Nanobody substitutions against adenylate kinase from Candidatus Woykebacteria

Target: MASRSVYLVFGSEGSGKTTHAKLLADYLKIPFVSSGSLIRKEIESESVIGKKFAIRSSAYVEDDLVIPFILSVLEDSKYRNGFIIEGFPRDLNQLKSLQEFLARKDLAIKKAIYVTLSESEAIRRLIQRARSDDTPDQIKARLSAYREHKKEMIDELSRSKLLLEIDNSRAKEEVFEELKNKI

Starting nanobody, numbered sequentially along the chain: EVQLQASGGGFVQPGGSLRLSCAASGYTISTYIMGWFRQAPGKEREFVSAIFRSEGGSTYYADSVKGRFTISRDNSKNTVYLQMNSLRAEDTATYYCAPRKPRGDDDGYGGYWYWGQGTQVTVSS

Here is the predicted structure of the unmutated complex.
């Protein structure tokens, strides 16, 4: 049983991060949290905070709404012994806010798992989804923007020796065995 | 694909009123959260008002327009309206309507606003 450890899972669109986050949560017997799912639930239910999330003009969410909301969810006692979270933090400010919260709860980030794909594999998976008319060039631009947006957070996680990069361009089972050995 | 056209803009004196309309083709607007946004030259597009899908069609307004602007929806005409009263010079902008469309990735928090063509509102003496 992972005692009092928190794991972050992040990766670009199509990376397969959610699959591995759920597998790891089951393996470690700790709860899984998806910030995106929590926010979508609020928007769909048209709650007070969900309306605020919905009215943003940009996909890039203001920290003053996201941080209090996510941290309030994490106050639930089911998270007191550790958890895996996906989709939060998304930048350095959110990371710092999470670390301050965790310190107050006698929790700490043990690993931040960056699930990556080769560019060619990411393009292949996103084109196969049939969700949009995206071109390979548009996909490349989004993948590059993802890396640039997260650069400060990634650098901080690496400097703190928390970053674990996992290349998900391989078979799922091979990737997960590596993940288990390195957490 | 989906087409949205905002109309009803024009020139008006301070204190005056205008009513904007947004007609959609390819959408049933009652199934979407619908919003009005505006953009003045050289400024970022900003939120004005939204009307939600829930029973009663709850509404939300930017602080700068509360009490002066009213959003409404006529499902029989598949149209959203923005009634703008007590207009001020700072309300001068291009006004856009947009549905909030679903998005599947976590970085977009399950949605984004899809912009149509705008209509110009100019408030000056």
């Amino acid at each position: 049983m992972a005692s009092r450890s928190v794991y972050l899972v992040f990766g670009s669109e199509g990376s397969g991060k959610t699959t591995h986050a759920k597998l790891l949560a089951d393996y470690l017997k700790i709860p899984f949290v998806s910030s995106g799912s929590l926010i979508r639930k609020e928007i769909e239910s048209e709650s007070v905070i969900g309306k605020k999330f919905a009215i943003r003009s940009s996909a890039y969410v203001e920290d003053d709404l996201v941080i209090p909301f996510i941290l309030s969810v994490l106050e639930d006692s089911k998270y007191r012994n550790g958890f895996i979270i996906e989709g939060f933090p998304r930048d350095l400010n959110q990371l710092k806010s999470l670390q301050e919260f965790l310190a107050r709860k006698d929790l700490a980030i043990k690993k931040a798992i960056y699930v990556t794909l080769s560019e060619s594999e990411a393009i292949r998976r996103l084109i196969q989804r049939a969700r949009s008319d995206d071109t390979p060039d548009q996909i490349k631009a989004r993948l590059s923007a993802y890396r640039e947006h997260k650069k400060e957070m990634i650098d901080e996680l690496s400097r703190s020796k928390l970053l674990l990069e996992i290349d998900n361009s391989r078979a799922k089972e091979e990737v997960f065995e590596e993940l288990k050995n390195k957490i | 694909e989906v087409q949205l056209q905002a109309s009803g803009g024009g020139f008006v004196q301070p204190g005056g009123s205008l009513r904007l309309s947004c007609a959609a083709s390819g959408y049933t607007i009652s199934t979407y959260i619908m919003g009005w946004f505006r953009q003045a030259p050289g400024k970022e597009r900003e939120f004005v008002s939204a009307i939600f899908r829930s029973e009663g069609g709850s509404t939300y307004y930017a602080d700068s327009v509360k009490g002066r602007f009213t959003i409404s929806r006529d499902n029989s005409k598949n149209t959203v309206y923005l009634q703008m009263n007590s207009l001020r010079a700072e309300d001068t902008a291009t006004y856009y309507c947009a549905p909030r469309k679903p998005r599947g990735d976590d970085d977009g928090y399950g949605g984004y606003w899809y912009w149509g063509q705008g209509t110009q509102v100019t408030v000056s003496s």

Nothing was measured in the laboratory; all structures and effects on binding are computational predictions.

Mutant 1. G108→P + Y109→G altered CDR3 of the starting design. G108 grazed target A59, while Y109 packed against target I39, V61 and R90 and hydrogen-bonded to R90. The calculation strongly disfavored the pair and gave no reliable pose. Removing the ring while stiffening the adjacent backbone may have unseated the loop.

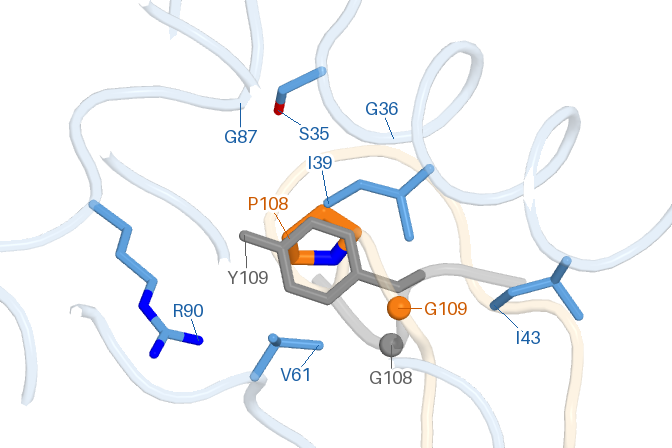
Y109→G + G108→P near target I39, V61 and R90, with old side chains gray, new ones orange and target residues blue. These views use one predicted model apiece and draw its polar contacts as dashes; the description keeps to bonds found in a majority of the models.

Mutant 2. G108→P + Y114→R replaced the glycine beside target A59 and a CDR3 tyrosine with no steady target contact. Predicted affinity was much lower, and the complex could not be modelled with confidence. Proline recurred from mutant 1, but neither mutant isolated it.

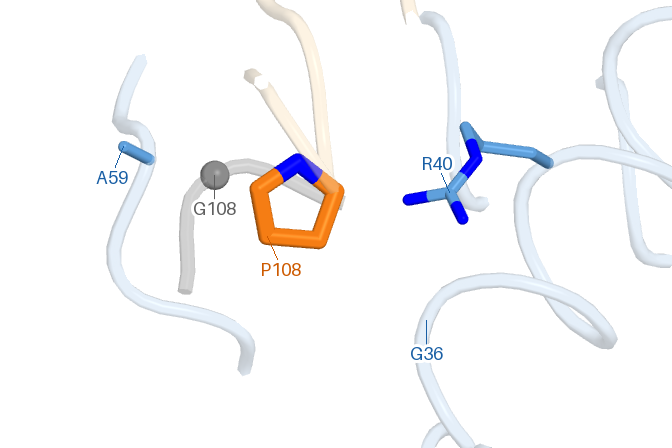
G108→P laid onto the earlier pose, near target G36, R40 and A59.

Mutant 3. D105→Y + G108→K removed a CDR3 aspartate lying near the like charge of target E13 and put lysine beside target A59. This was predicted to impair binding severely. No dependable pose emerged; the two bulkier side chains may have outweighed any relief from repulsion.

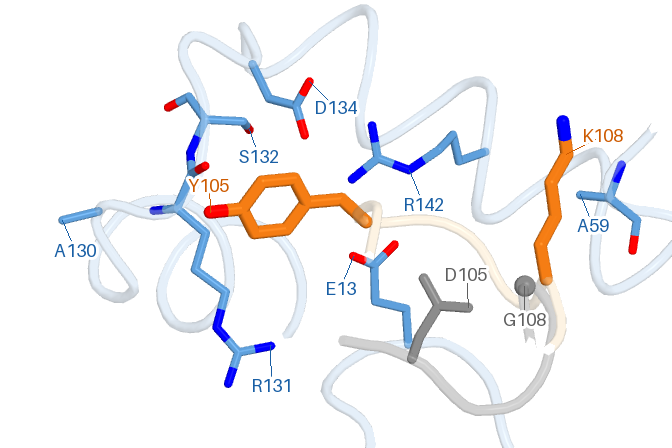
D105→Y + G108→K laid onto the earlier pose, near target E13, A59 and R142.

Mutant 4. G104→V + D105→G changed the same aspartate and its neighbor, which brushed target R131. Predicted affinity was essentially unchanged, and the starting design remained the current lead. V104 still only brushed R131, and G105 had no steady contact. Binder D106 gained packing on target K17, but binder D107 lost its salt bridge to target R90, so gains and losses may have cancelled.

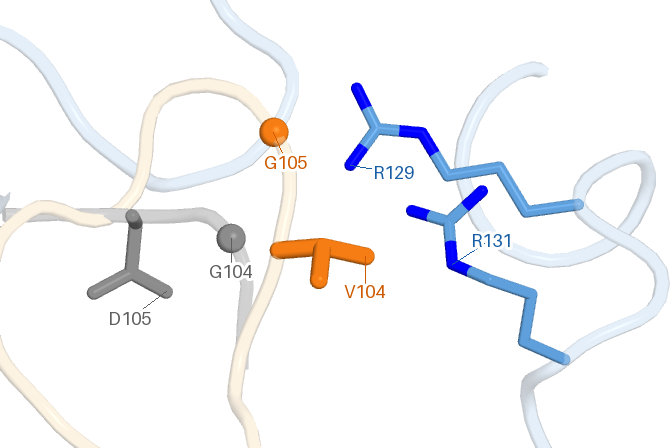
G104→V + D105→G near target R129 and R131, with the old binder laid onto the new pose.

Mutant 5. D107→Q + W113→Q replaced two well-connected CDR3 residues. D107 had a salt bridge, a backbone hydrogen bond and packing with target R90. W113 packed on target A54, I55 and S57 and hydrogen-bonded to the backbone of A54 and R56. The pair was heavily disfavored by the calculation, leaving the pose unresolved. Glutamine offers neither the charge nor the broad ring, and either loss could have mattered.

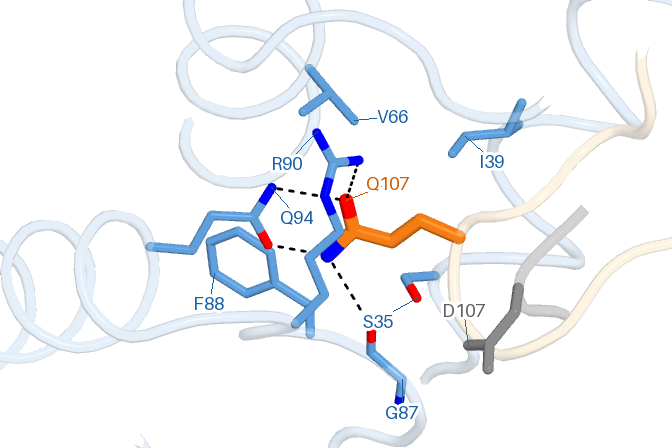
D107→Q near target G87, R90 and Q94.

Mutant 6. F52→S + G110→Y shrank a CDR2 residue that packed on target E46, K51 and A54, and enlarged a CDR3 glycine that skimmed target R40. Predicted affinity fell sharply, with no credible placement of the binder. Lost packing at 52 and crowding at 110 were both plausible causes.

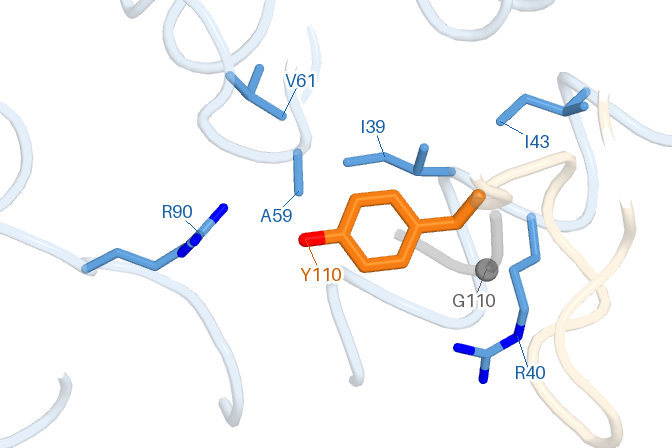
G110→Y laid onto the earlier pose, near target I39, R40 and I43.

Mutant 7. F52→S + S58→T removed the same ring and changed a CDR2 serine that hydrogen-bonded to target K51. The calculation was strongly against it and again settled on no pose. Since threonine keeps a hydroxyl, the missing ring was the likelier cause.

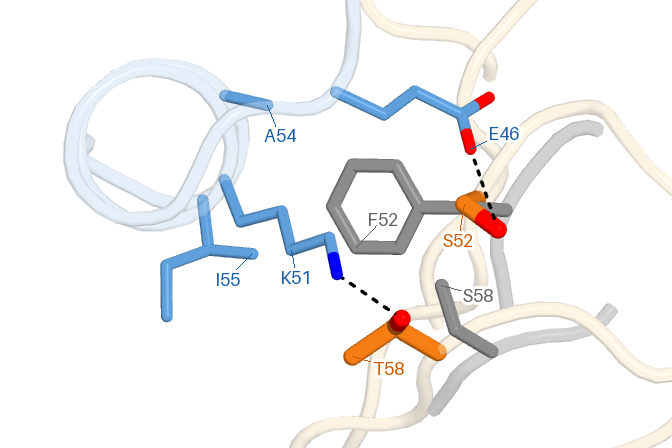
F52→S + S58→T near target E46, K51, A54 and I55.

Mutant 8. P102→Y + Y109→G replaced a CDR3 proline with no steady contact and the tyrosine lying against target I39, V61 and R90. Predicted affinity was higher, and this became the current lead. The pose shifted: Y102 packed on target R40, while G109 touched the old site only lightly. Binder R103 gained a salt bridge to target E13, and binder D105 hydrogen-bonded to target G14 and K17, although some contacts with target E46, K52 and I55 were lost. An aromatic face suits arginine's flat side chain and may have supported the shift. Evidently Y109 was dispensable in this setting.

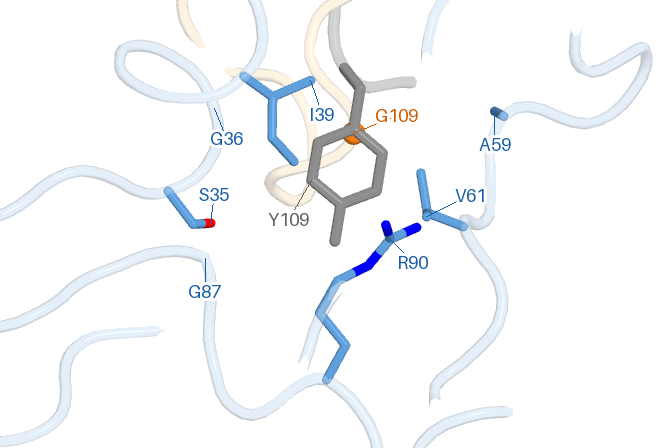
Y109→G near target I39, A59, V61 and R90.

Mutant 9. I29→V + G109→Y trimmed a CDR1 residue with no steady contact and restored tyrosine where glycine skimmed the target around I39 and A59. The calculation showed no clear preference, so the current lead stood. V29 made no steady contact. Y109 packed on target I39, A59, Y60, V61 and R90 and hydrogen-bonded to Q94, but binder D105 and D107 lost bonds to target K17 and K150, respectively. The tie suggested that Y102 explained more of the preceding gain than G109 did.

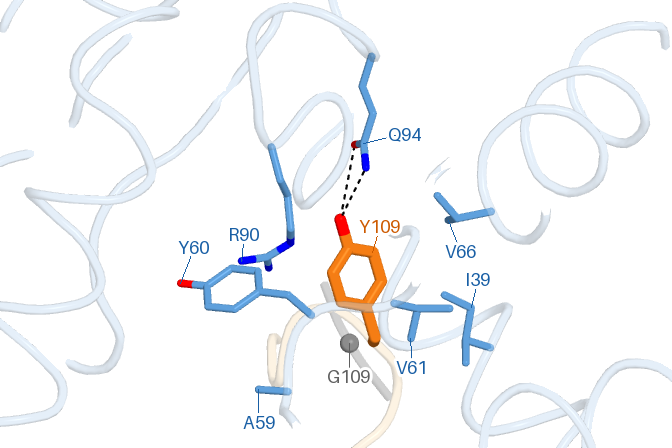
G109→Y near target I39, Y60, V61, R90 and Q94.

Mutant 10. D107→N + G108→P changed an aspartate that now packed on target R90 and Y146 and formed a salt bridge with K150, and a glycine lightly touching the target around G36 and R90. The pair was predicted to improve binding and was carried into the current lead. N107 barely reached target G36 and R90, while P108 packed on target Y60 and R90. Binder D106 gained a salt bridge to target K17, and binder Y102 a hydrogen bond to target E44. Proline may have stiffened a useful loop shape; given mutants 1 and 2, any benefit probably depended on its neighbors and the shifted pose.

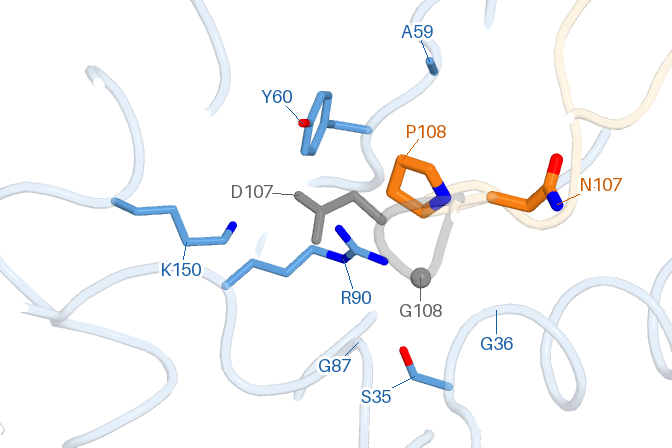
D107→N + G108→P near target G36, Y60, R90 and K150.

Mutant 11. I29→V + F52→Y combined the CDR1 trim, still away from the target, with a hydroxyl on the ring that now packed on target I43 and E46. The calculation favored this mutant, and both substitutions joined the current lead. Y52 kept the E46 packing and hydrogen-bonded to the backbone of I43, and binder Y60 gained packing on target E46. With V29 making no steady contact, the hydroxyl was the likelier contributor.

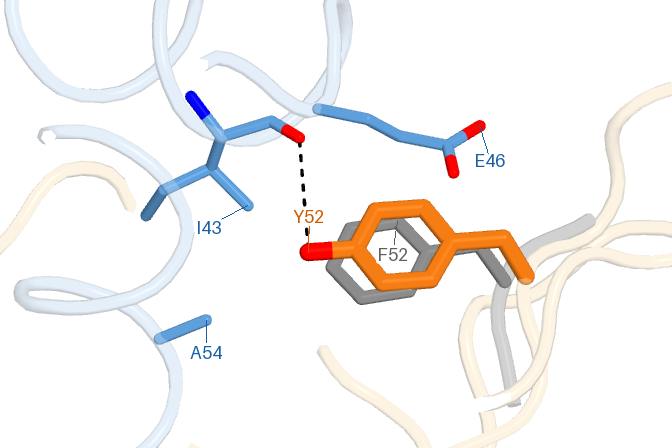
F52→Y near target I43, E46 and A54.

Mutant 12. Y52→R + G110→E put charges in place of that tyrosine and of a glycine grazing target G36, I39, R40 and I43. Predicted affinity dropped steeply, and no trustworthy pose remained. Although target E46 and R40 offered opposite charges, the lost ring or a glutamate crowded against isoleucines probably counted for more.

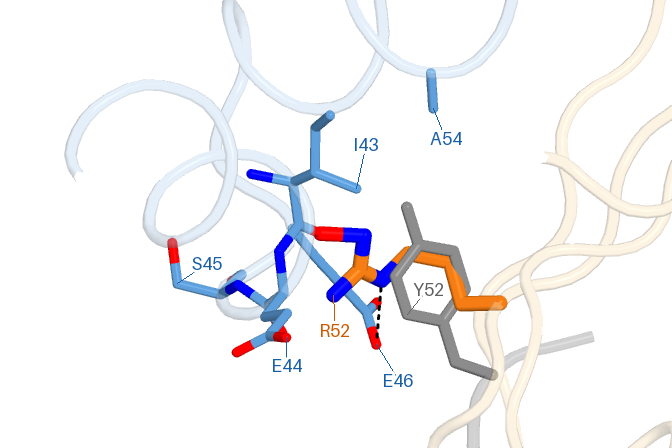
Y52→R near target I43, E44 and E46.

Mutant 13. I33→K + P108→W replaced a CDR1 residue just touching target I43 and E44, and the proline packed on target Y60 and R90. A large impairment of binding was predicted, with the binder's position uncertain. Tryptophan may have been too large or released the loop's shape, though the lysine could also have been responsible.

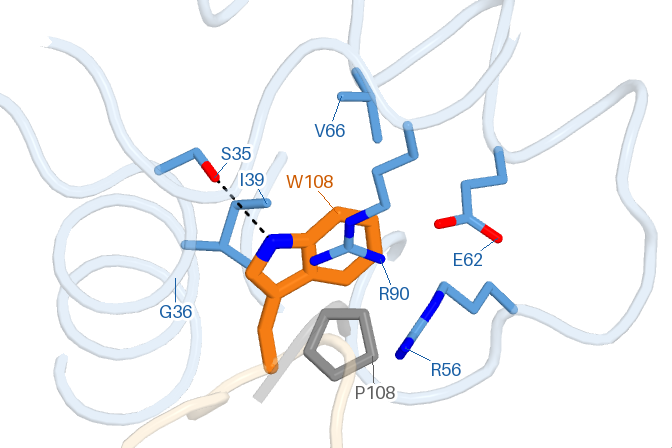
P108→W near target G36, I39 and R90.

Mutant 14. G109→A + Y112→L altered two CDR3 contacts with target A59: a backbone-to-backbone hydrogen bond from G109 and packing from Y112. The calculation disfavored the pair by a wide margin. L112 still packed on A59, but A109 lost the hydrogen bond. Framework F37 lost packing on target I55 and R56, and binder D105 its bond to target G14. The loop may by now have required glycine's backbone freedom.

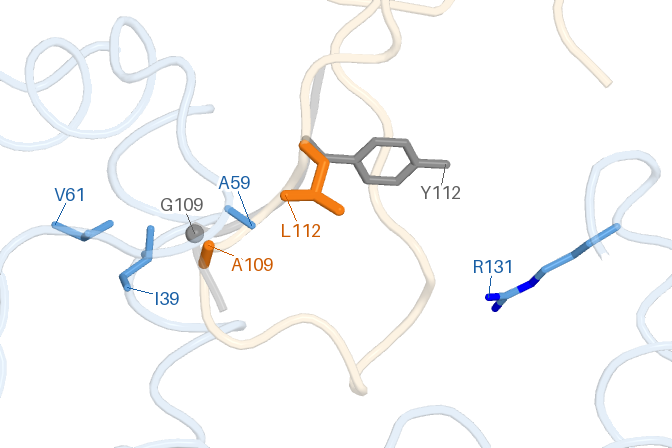
G109→A + Y112→L near target I39, A59 and V61.

Mutant 15. G109→F + Y112→L changed the same two partners of target A59. Predicted affinity was far lower. F109 packed on target A59, Y60 and R90, and L112 on A59, but the backbone bond disappeared and binder P108 left target Y60. The F37 contact with target R56 and the D105 bond to target G14 were lost again. Added packing apparently did not compensate, although the shared leucine remained a possible cause.

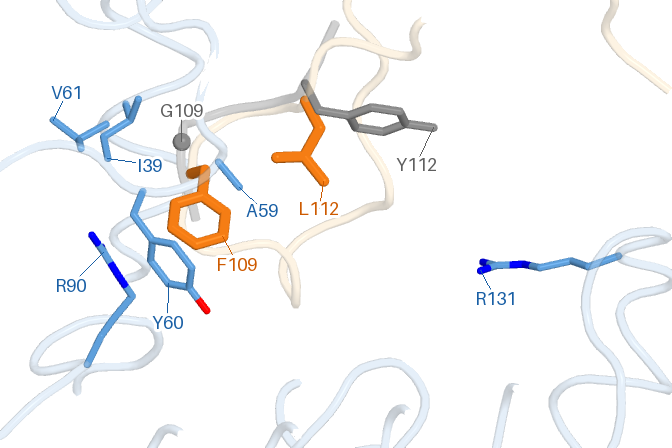
G109→F + Y112→L near target A59, Y60 and R90.

Mutant 16. Y52→F + G109→Y restored two starting residues at positions that hydrogen-bonded to the backbone of target I43 and A59, respectively. This was predicted to impair binding greatly. F52 packed on target E46, K51 and A54, and Y109 on target A59, Y60 and V61, but both hydrogen bonds were gone, as was F37 packing on target I55 and R56. Tyrosine at 109 had been tolerated in mutant 9, so the cost probably reflected the missing hydroxyl at 52, the loop's new setting beside P108, or both.

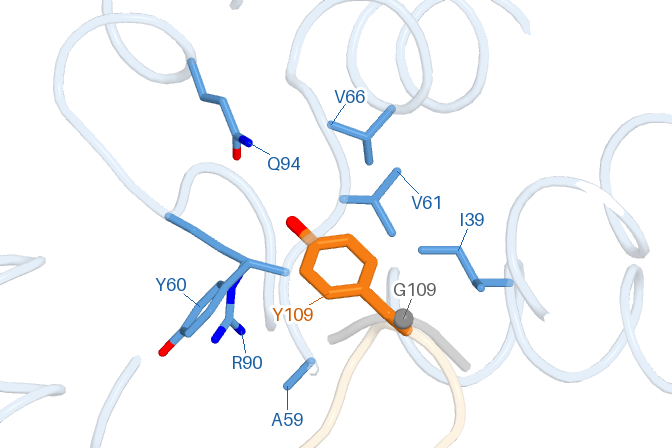
G109→Y near target A59, Y60 and V61.

Mutant 17. K101→Y + G109→L replaced a CDR3 lysine with no steady contact and the glycine bonded to target A59. It was markedly disfavored by the calculation. Y101 packed on target R131 and L109 on target E62, while the bond to A59 vanished. The same F37, D105 and P108 contacts were lost as in mutant 15, this time with Y112 intact, pointing to position 109 as the likely common cause.

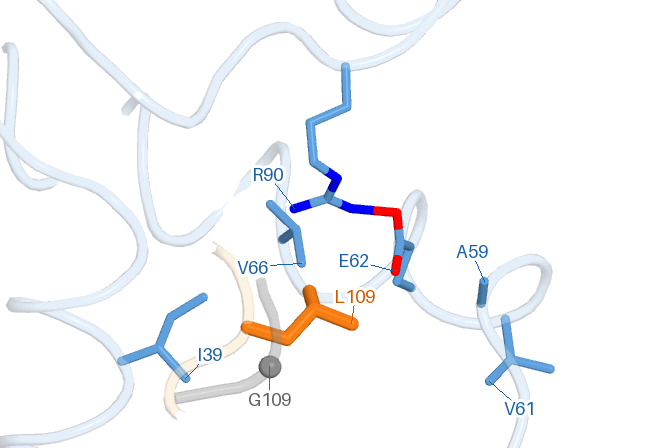
G109→L near target A59, V61 and E62.

The best design overall was mutant 11, carrying I29→V + F52→Y + P102→Y + D107→N + G108→P + Y109→G. Its predicted affinity was far higher than the starting design's, and its interface was modelled with moderate confidence.

Final sequence: EVQLQASGGGFVQPGGSLRLSCAASGYTVSTYIMGWFRQAPGKEREFVSAIYRSEGGSTYYADSVKGRFTISRDNSKNTVYLQMNSLRAEDTATYYCAPRKYRGDDNPGGGYWYWGQGTQVTVSS

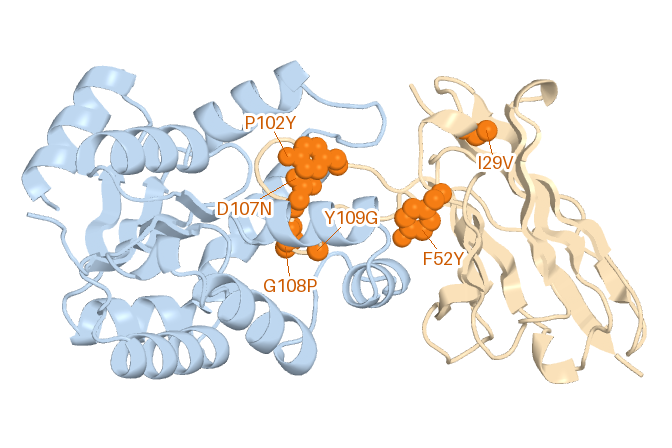
The final complex, with the target pale blue, the binder pale orange and side chains differing from the start as orange spheres.

The predictions favored aromatic side chains along the target's helical surface and adjoining loops. Binder position 52 did best with tyrosine, packing on target E46 and bonding to the backbone of I43, while Y102 covered target R40. Framework F37 and F47 packed on target I55, and binder W113 bonded to the backbone of target A54 and R56. Binder S58 and Y60 supplied hydroxyls to target E46.

The favored CDR3 paired proline at 108, against target Y60 and R90, with glycine at 109, bonded to the backbone of target A59. Charged partners completed the modelled interface: binder R53 with target E44, binder R103 with target E13, and binder D106 with target R90. Binder D105 hydrogen-bonded to target G14 and K17.

The predictions argued against losing the ring at 52, putting bulky or charged residues at 108 or 110, and replacing G109 once P108 was in place. Every substitution was tested in a pair, so these individual preferences are inferences, and extra packing alone was a poor guide to predicted affinity.